Mutations in a minibinder against a Lactobacillaceae head-tail connector protein

The target was the head-tail connector protein from Lactobacillaceae.

Target sequence: MDFEDIDQGFMSLLRNSLRIDNDTDTDLLTKIIVAARKNIAGQVEEDDFTFYDNNEEFDYAVVLLASHLYTNRSATSASQLYEVPIALENLILSLKESYLVKISASNDSGDNSG

Starting binder sequence: SQAHQRAALRDTLLSFILVDIELAKGEGDKKRVKNLKALRKESKKKFAEFKKKEAPVEEAAEYMEGVEPLLQ

Computed backbone of the complex, before any changes:
């Protein structure tokens, strides 16, 4: 996946989640999406970006994190940020496990263990 | 739990810094990009220290509030 390549369907999904019905903040939202993708990948897998291709869990996690960042970009107190959406935390844990299962399956497919 | 709240602050702050890095790249401000990348690395280290010493979440919150003015 190229994290800087954002299709309009994904942008529309994010705007709908934020209840934005116009094209306001397009450049800001673009940068927030790229940052969210990079942050989640930094917690899951940084070397194999093909893991994120057609990955609904990753896309949902990105929407949740991007929404959190956009909504809270003007927070005046860090205590407003003590929690992230619980669904985001669960999706990141699920992504970590899905990646471990993927690499285990790839290793098991190798015929040459001695 | 306070460990959970510290992790939420860490992830949120590191993401805010990444947003500012991407904005600075779009403006062509290479010096700011370099400074923000260093700030993000320093923030990662600071939160690792908070985790190791099991710092109160309020200590991590104070750090984050000190960083946020640098991001806009």
């Amino acid at each position: 996946m190229d994290f800087e390549d954002i299709d309009q369907g994904f942008m529309s999904l994010l705007r709908n989640s934020l209840r934005i019905d116009n094209d306001t903040d397009t450049d800001l939202l673009t940068k927030i999406i790229v940052a969210a993708r990079k942050n989640i990948a930094g917690q899951v897998e940084e070397d194999d970006f093909t893991f994120y291709d057609n990955n609904e869990e990753f896309d949902y996690a990105v929407v949740l994190l991007a929404s959190h960042l956009y909504t809270n970009r003007s927070a005046t107190s860090a205590s407003q940020l003590y929690e992230v959406p619980i669904a985001l935390e669960n999706l990141i844990l699920s992504l970590k496990e899905s990646y471990l299962v993927k690499i285990s399956a790839s290793n098991d497919s190798g015929d040459n263990s001695g | 739990s306070q460990a959970h709240q510290r992790a939420a602050l860490r992830d949120t702050l590191l993401s805010f810094i990444l947003v500012d890095i991407e904005l600075a790249k779009g403006e062509g401000d290479k010096k700011r990009v370099k400074n923000l990348k260093a700030l993000r690395k320093e923030s990662k280290k600071k939160f690792a220290e908070f985790k190791k010493k099991e710092a109160p979440v309020e200590e991590a919150a104070e750090y984050m509030e000190g960083v946020e003015p640098l991001l806009q």

All structures here were computed rather than measured, so every effect on binding is a prediction.

1. E22Y replaced a glutamate on the binder's first helix that formed a salt bridge with target K38, lay against K31 and V34, and sat near the like-charged E4. Binding was computed to be far weaker, and the starting design remained the incumbent. The variant could not be placed reliably on the target. Losing the salt bridge, adding a bulky ring, or both may have been responsible.

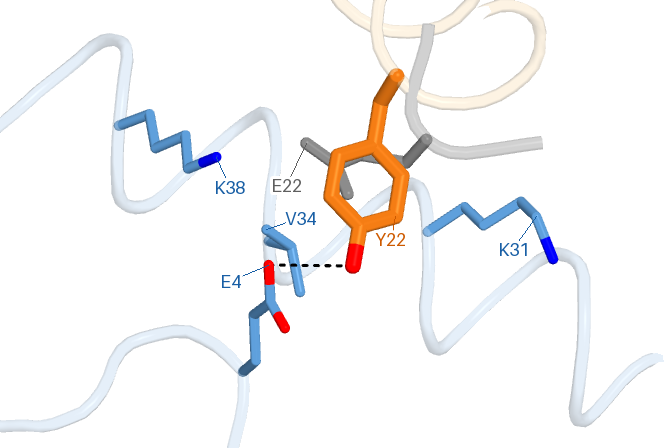
E22Y beside target E4, K31, V34 and K38, with the old side chain in gray, the new one in orange and target residues in blue. In every panel, a dashed line is a polar contact in that particular model; the description keeps to bonds found in a majority of the models.

2. E65D shortened a glutamate on binder helix 3 that rested on target A78 and hydrogen-bonded to its backbone. For predicted binding, the mutation was beneficial, and this variant became the incumbent. Aspartate kept the hydrogen bond while binder M64 took over the packing against A78, although binder T12 lost contact with target L81. The shorter side chain probably held the same bond with less flexibility to give up.

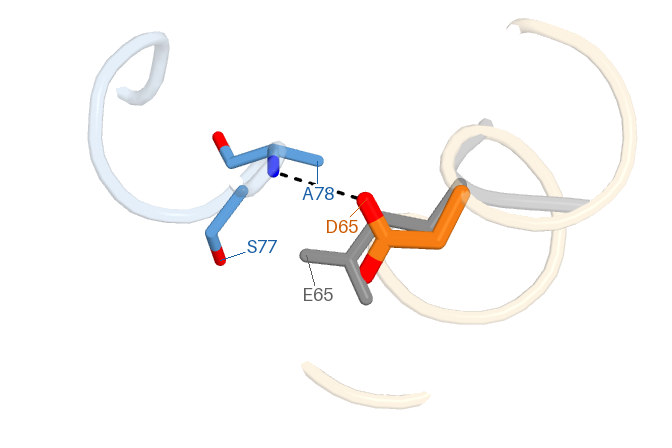
E65D beside target S77 and A78.

3. S15Y put a large ring on binder helix 1, where serine had hydrogen-bonded to target N39 and touched L69. Our model suggested that it severely hindered recognition of the target, and it was dropped. No trustworthy arrangement of the complex emerged, probably because tyrosine could not fit the space that serine occupied.

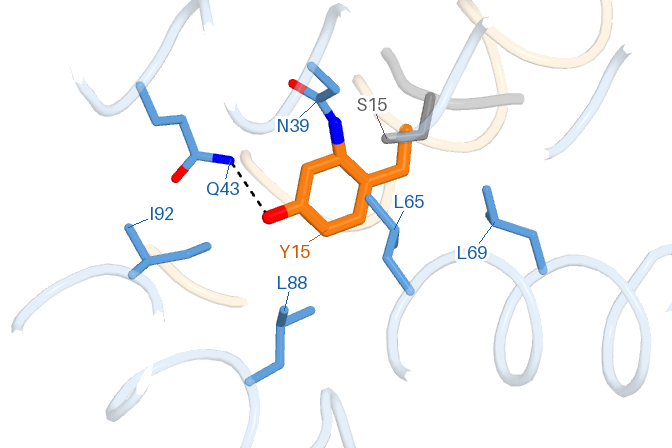
S15Y among target N39, Q43, L65, L69, L88 and I92.

4. F16T removed a ring on binder helix 1 that lay against target L69, N72 and R73. In this variant, predicted recognition was far poorer, so F16 stayed. The binding geometry was too uncertain to read, but a small, polar threonine seemed unlikely to cover the surface that phenylalanine had buried.

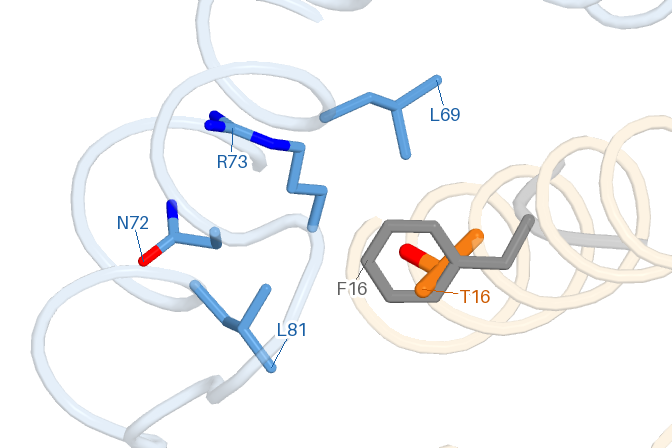
F16T with target L69, N72, R73 and L81.

5. E22W exchanged the binder glutamate that paired with target K38 and leaned on K31 and V34 for tryptophan. Following the mutation, the modelled complex showed greatly impaired binding, and the incumbent stood. As with tyrosine, there was no dependable placement. A large neutral ring appeared to be a poor substitute for a flexible acid beside these target lysines.

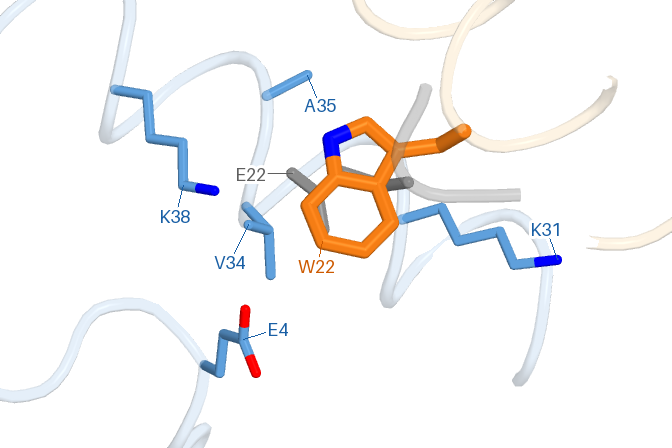
E22W with target E4, K31, V34, A35 and K38.

6. D11T removed a charge from binder helix 1, where aspartate only grazed target N39 and Q43. The computed result was tighter binding, and T11 was carried forward. Threonine brushed the same residues as well as target L65, and binder T12 regained its packing on target L81. A neutral side chain with a methyl group probably suited the neighborhood of L65 better than a carboxylate did.

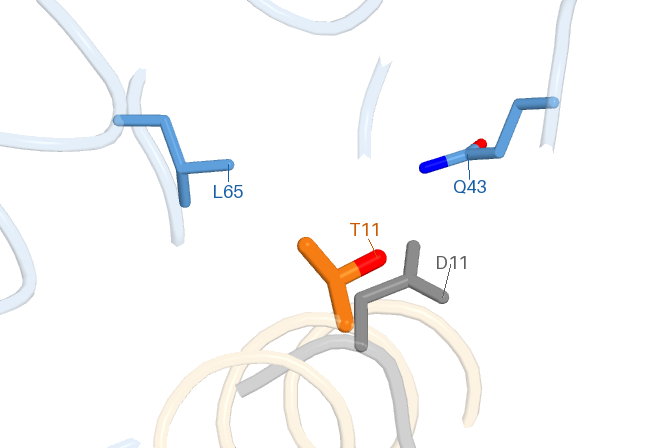
D11T near target Q43 and L65.

7. A8M lengthened an alanine on binder helix 1 that sat against target loop residues E83 and V84. As far as predicted binding went, it was strongly detrimental and was not kept. Methionine reached target V84, L88 and E89, and binder H4 and T11 gained contacts. However, binder Q5, L9 and T12 lost their packing on target Y82, A78 and L81, respectively. The extra bulk seemed to lever the helix away from that loop.

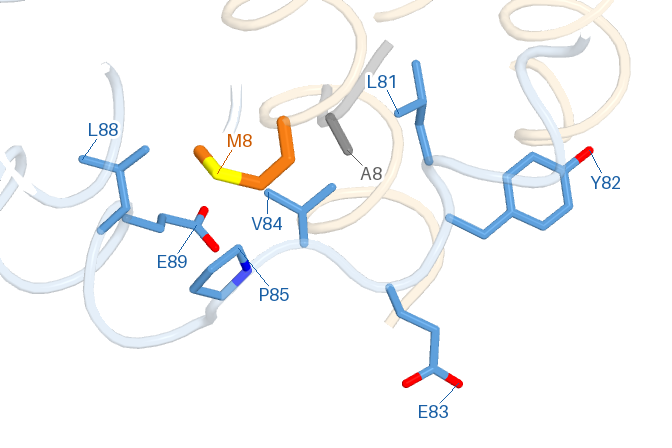
A8M beside target L81 through P85, L88 and E89.

8. T11I made binder position 11 fully nonpolar, replacing the threonine that had skimmed target N39, Q43 and L65. The model suggested enhanced recognition, and the variant became the incumbent. Isoleucine packed against L65 while its backbone hydrogen-bonded to N39. Binder R40, on helix 2, also bonded to target N39, and binder A8 met target Y82. Better hydrophobic contact with L65 may have seated the helix more snugly.

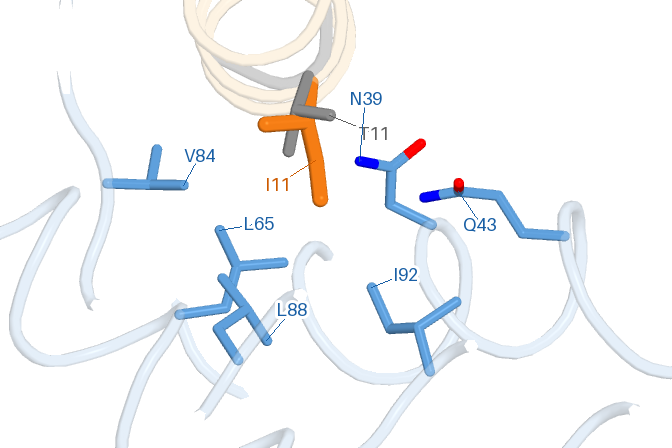
T11I among target N39, Q43, L65, V84, L88 and I92.

9. D65L replaced the binder aspartate bonded to the backbone of target A78 with a nonpolar residue of similar shape. In the D65L variant, modelled recognition was much poorer, and D65 was retained. Leucine touched A78 but could not accept the hydrogen bond, which was the likely cost. Farther away, binder H4 lost its bond to target E89, and binder Q5 and A8 came off target Y82.

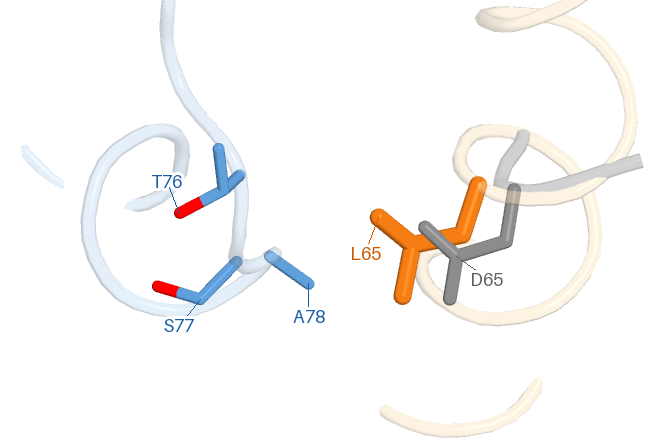
D65L beside target T76, S77 and A78.

10. D65V put a shorter, branched hydrocarbon in place of that same aspartate, the partner of the target A78 backbone. After this mutation, the complex was predicted to bind far less well, leaving the incumbent in place. Valine found no lasting contact. Binder A61 and M64 lost their hold on target Y82 and A78, although binder T12 gained packing on target H68. Without the hydrogen bond, helix 3 apparently loosened from the target loop.

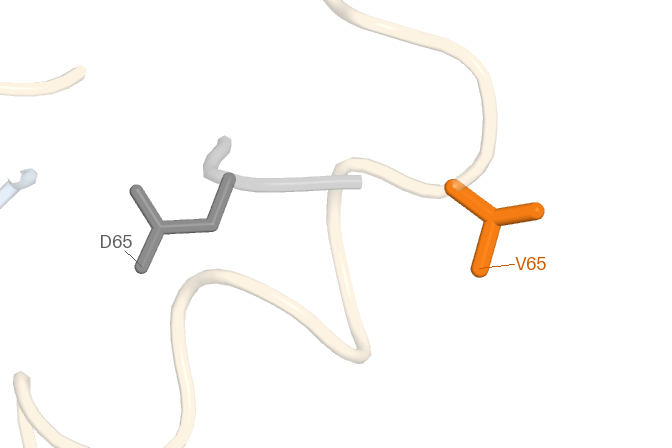
D65V with the old binder superimposed on the new pose and no target residue near enough to draw.

11. A8W introduced tryptophan where the binder's alanine nestled against target Y82, E83 and V84. The calculation gave much weaker binding, and the mutation was discarded. The ring lay on target V84 and L88 but not Y82 or E83. Binder T12 gained packing on target H68, while binder L9 left target A78. As with methionine, reaching L88 seemed to come at the expense of a close fit to the loop.

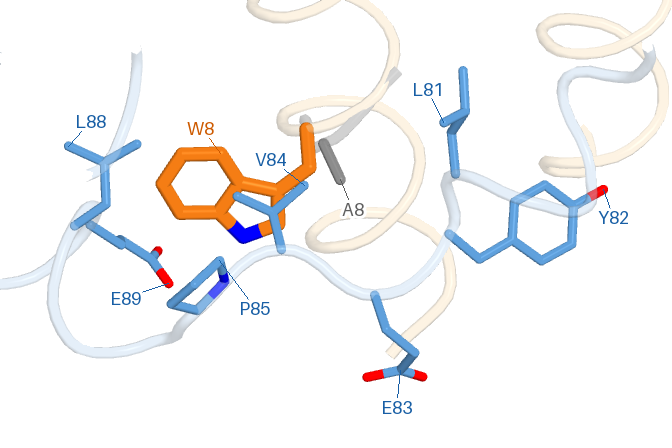
A8W with target L81 through P85, L88 and E89.

12. F16L kept binder position 16 hydrophobic but removed the ring that spanned target L69, N72 and R73. In terms of expected binding, this was highly detrimental, and phenylalanine stayed. Leucine held on to L69 alone. Taken with the threonine result, this suggested that the site needed the breadth of the ring as well as its nonpolar character.

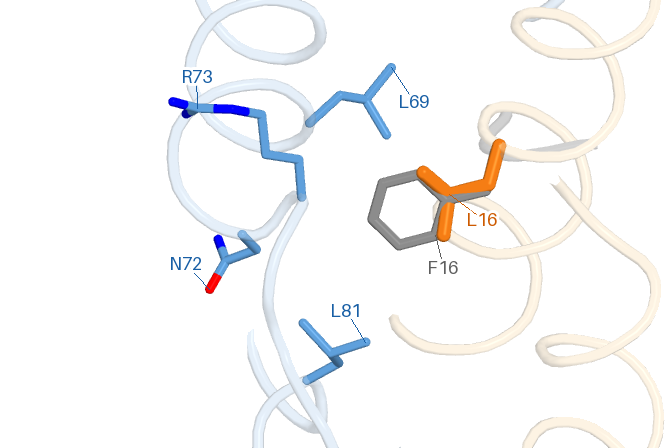
F16L beside target L69, N72, R73 and L81.

13. L14V trimmed a leucine on binder helix 1 that made only glancing contact with target N39. Our model indicated little effect on recognition, and the incumbent kept L14. Valine grazed N39 in the same way, and the bond from binder R40 to that residue disappeared. Neither the larger side chain nor that bond seemed to contribute much.

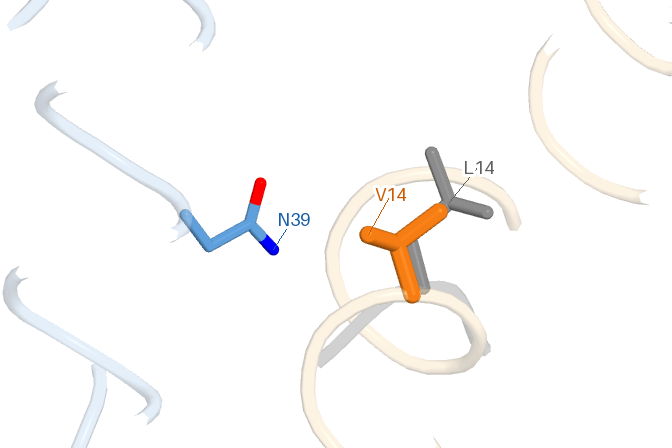
L14V near target N39.

14. S15A removed the hydroxyl from the binder serine that bonded to target N39 and touched L69. Predicted recognition was poorer in this variant, so serine was kept. Alanine fitted against target N39, L65 and L69, but the hydrogen bond was gone and binder I11 no longer packed on L65. The new nonpolar contacts apparently did not repay those losses.

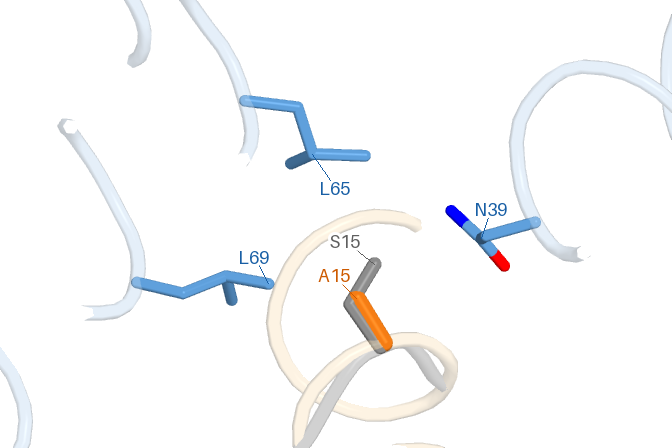
S15A with target N39, L65 and L69.

15. S15F placed phenylalanine at the same binder position, where serine engaged target N39 and L69. Following S15F, computed binding was severely impaired, and the incumbent was unchanged. The binder had no convincing docked position. As with tyrosine, crowding probably added to the loss of the serine's bond, which would explain why both rings fared worse than alanine.

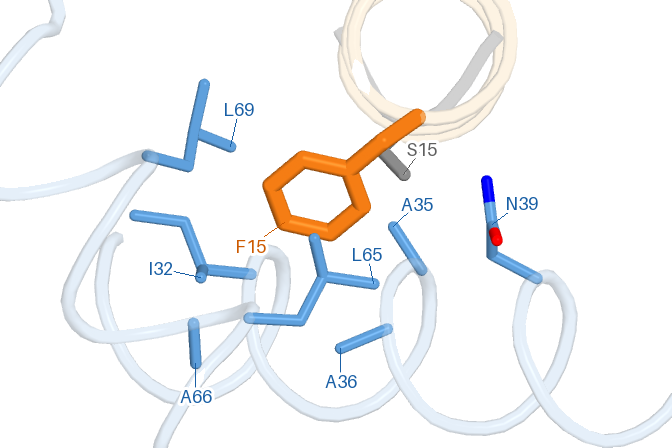
S15F among target I32, A35, A36, N39, L65, A66 and L69.

16. A8Y substituted tyrosine for the binder alanine lying against target Y82, E83 and V84. Far weaker binding was computed, and A8 remained. Tyrosine contacted target H68, P85 and L88 instead, while binder Q5, L9 and L18 lost packing on target Y82, A78 and N39, respectively. Every larger residue tried here had parted L9 from A78, suggesting that alanine's small size let the helix approach the loop.

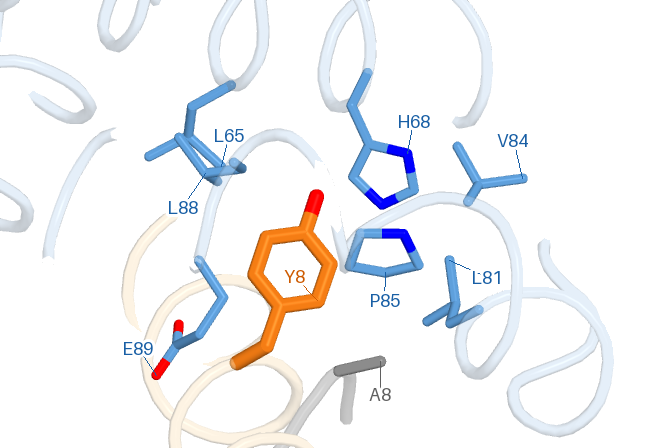
A8Y among target L65, H68, L81, V84, P85, L88 and E89.

17. E68L replaced a glutamate on binder helix 3 that scarcely reached target A75. As far as modelled binding went, the mutation was beneficial, and it joined the incumbent. Leucine settled against target S77. Binder T12 gained packing on target H68, while binder M64 lost contact with target L81. Trading a little-used charge for nonpolar contact with the loop was the likely advantage.

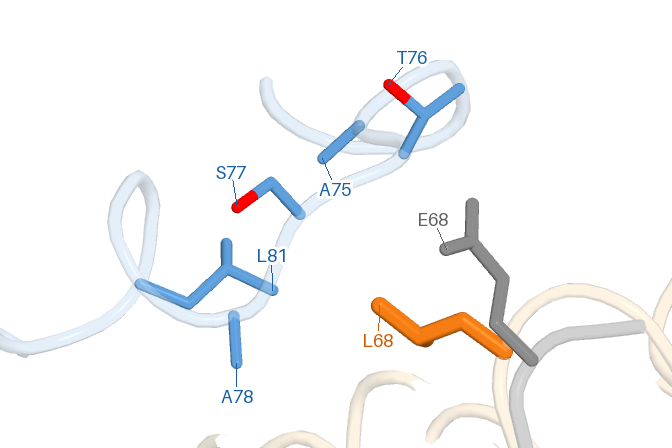
E68L beside target A75, T76, S77, A78 and L81.

18. H4K put a positive charge near the start of binder helix 1, where histidine now only brushed target E89. The model suggested that recognition was essentially unaffected, and H4 was retained. Lysine likewise made only marginal contact and formed no salt bridge, perhaps because it stayed mobile at the edge of the interface.

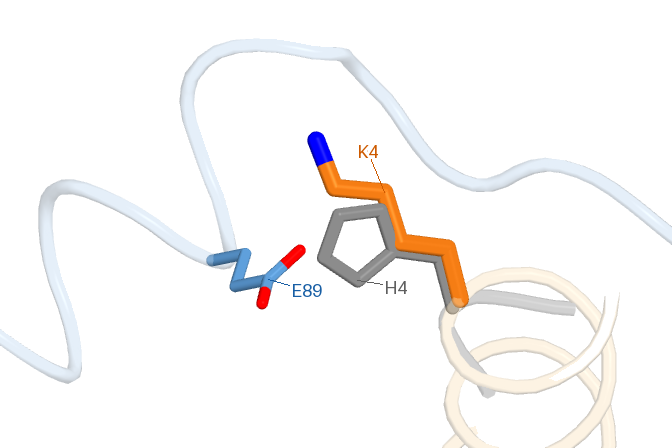
H4K near target E89.

The best design was the incumbent from trial 17, which was predicted to bind far better than the start. It carried E65D, D11I (by way of threonine) and E68L.

Final binder sequence: SQAHQRAALRITLLSFILVDIELAKGEGDKKRVKNLKALRKESKKKFAEFKKKEAPVEEAAEYMDGVLPLLQ

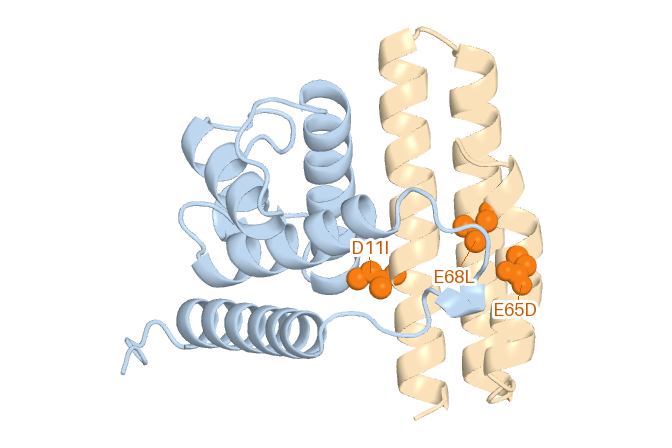
The whole final complex, with the target in pale blue, the binder in pale orange and side chains that differ from the start as orange spheres.

Overall, the predictions favored a binder whose first helix lay close against the target. That called for a small alanine at position 8 beside target E83 and V84, a hydrogen-bonding serine at 15 facing target N39, a broad aromatic ring at 16 across target L69, N72 and R73, and an acid at 22 paired with target K38. At binder position 11, near target L65, nonpolar isoleucine was preferred to threonine, and threonine to aspartate. Binder L9, T12, L18 and V19 also lined the interface but were not varied.

On binder helix 3, the predictions favored a short hydrogen-bond acceptor at 65 for the backbone of target A78, and leucine at 68 against target S77. Binder positions 4 and 14 tolerated the mutations tried. The changes to avoid were bulk at 8 or 15, loss of the hydroxyl at 15, smaller side chains at 16, aromatic rings at 22 and nonpolar residues at 65.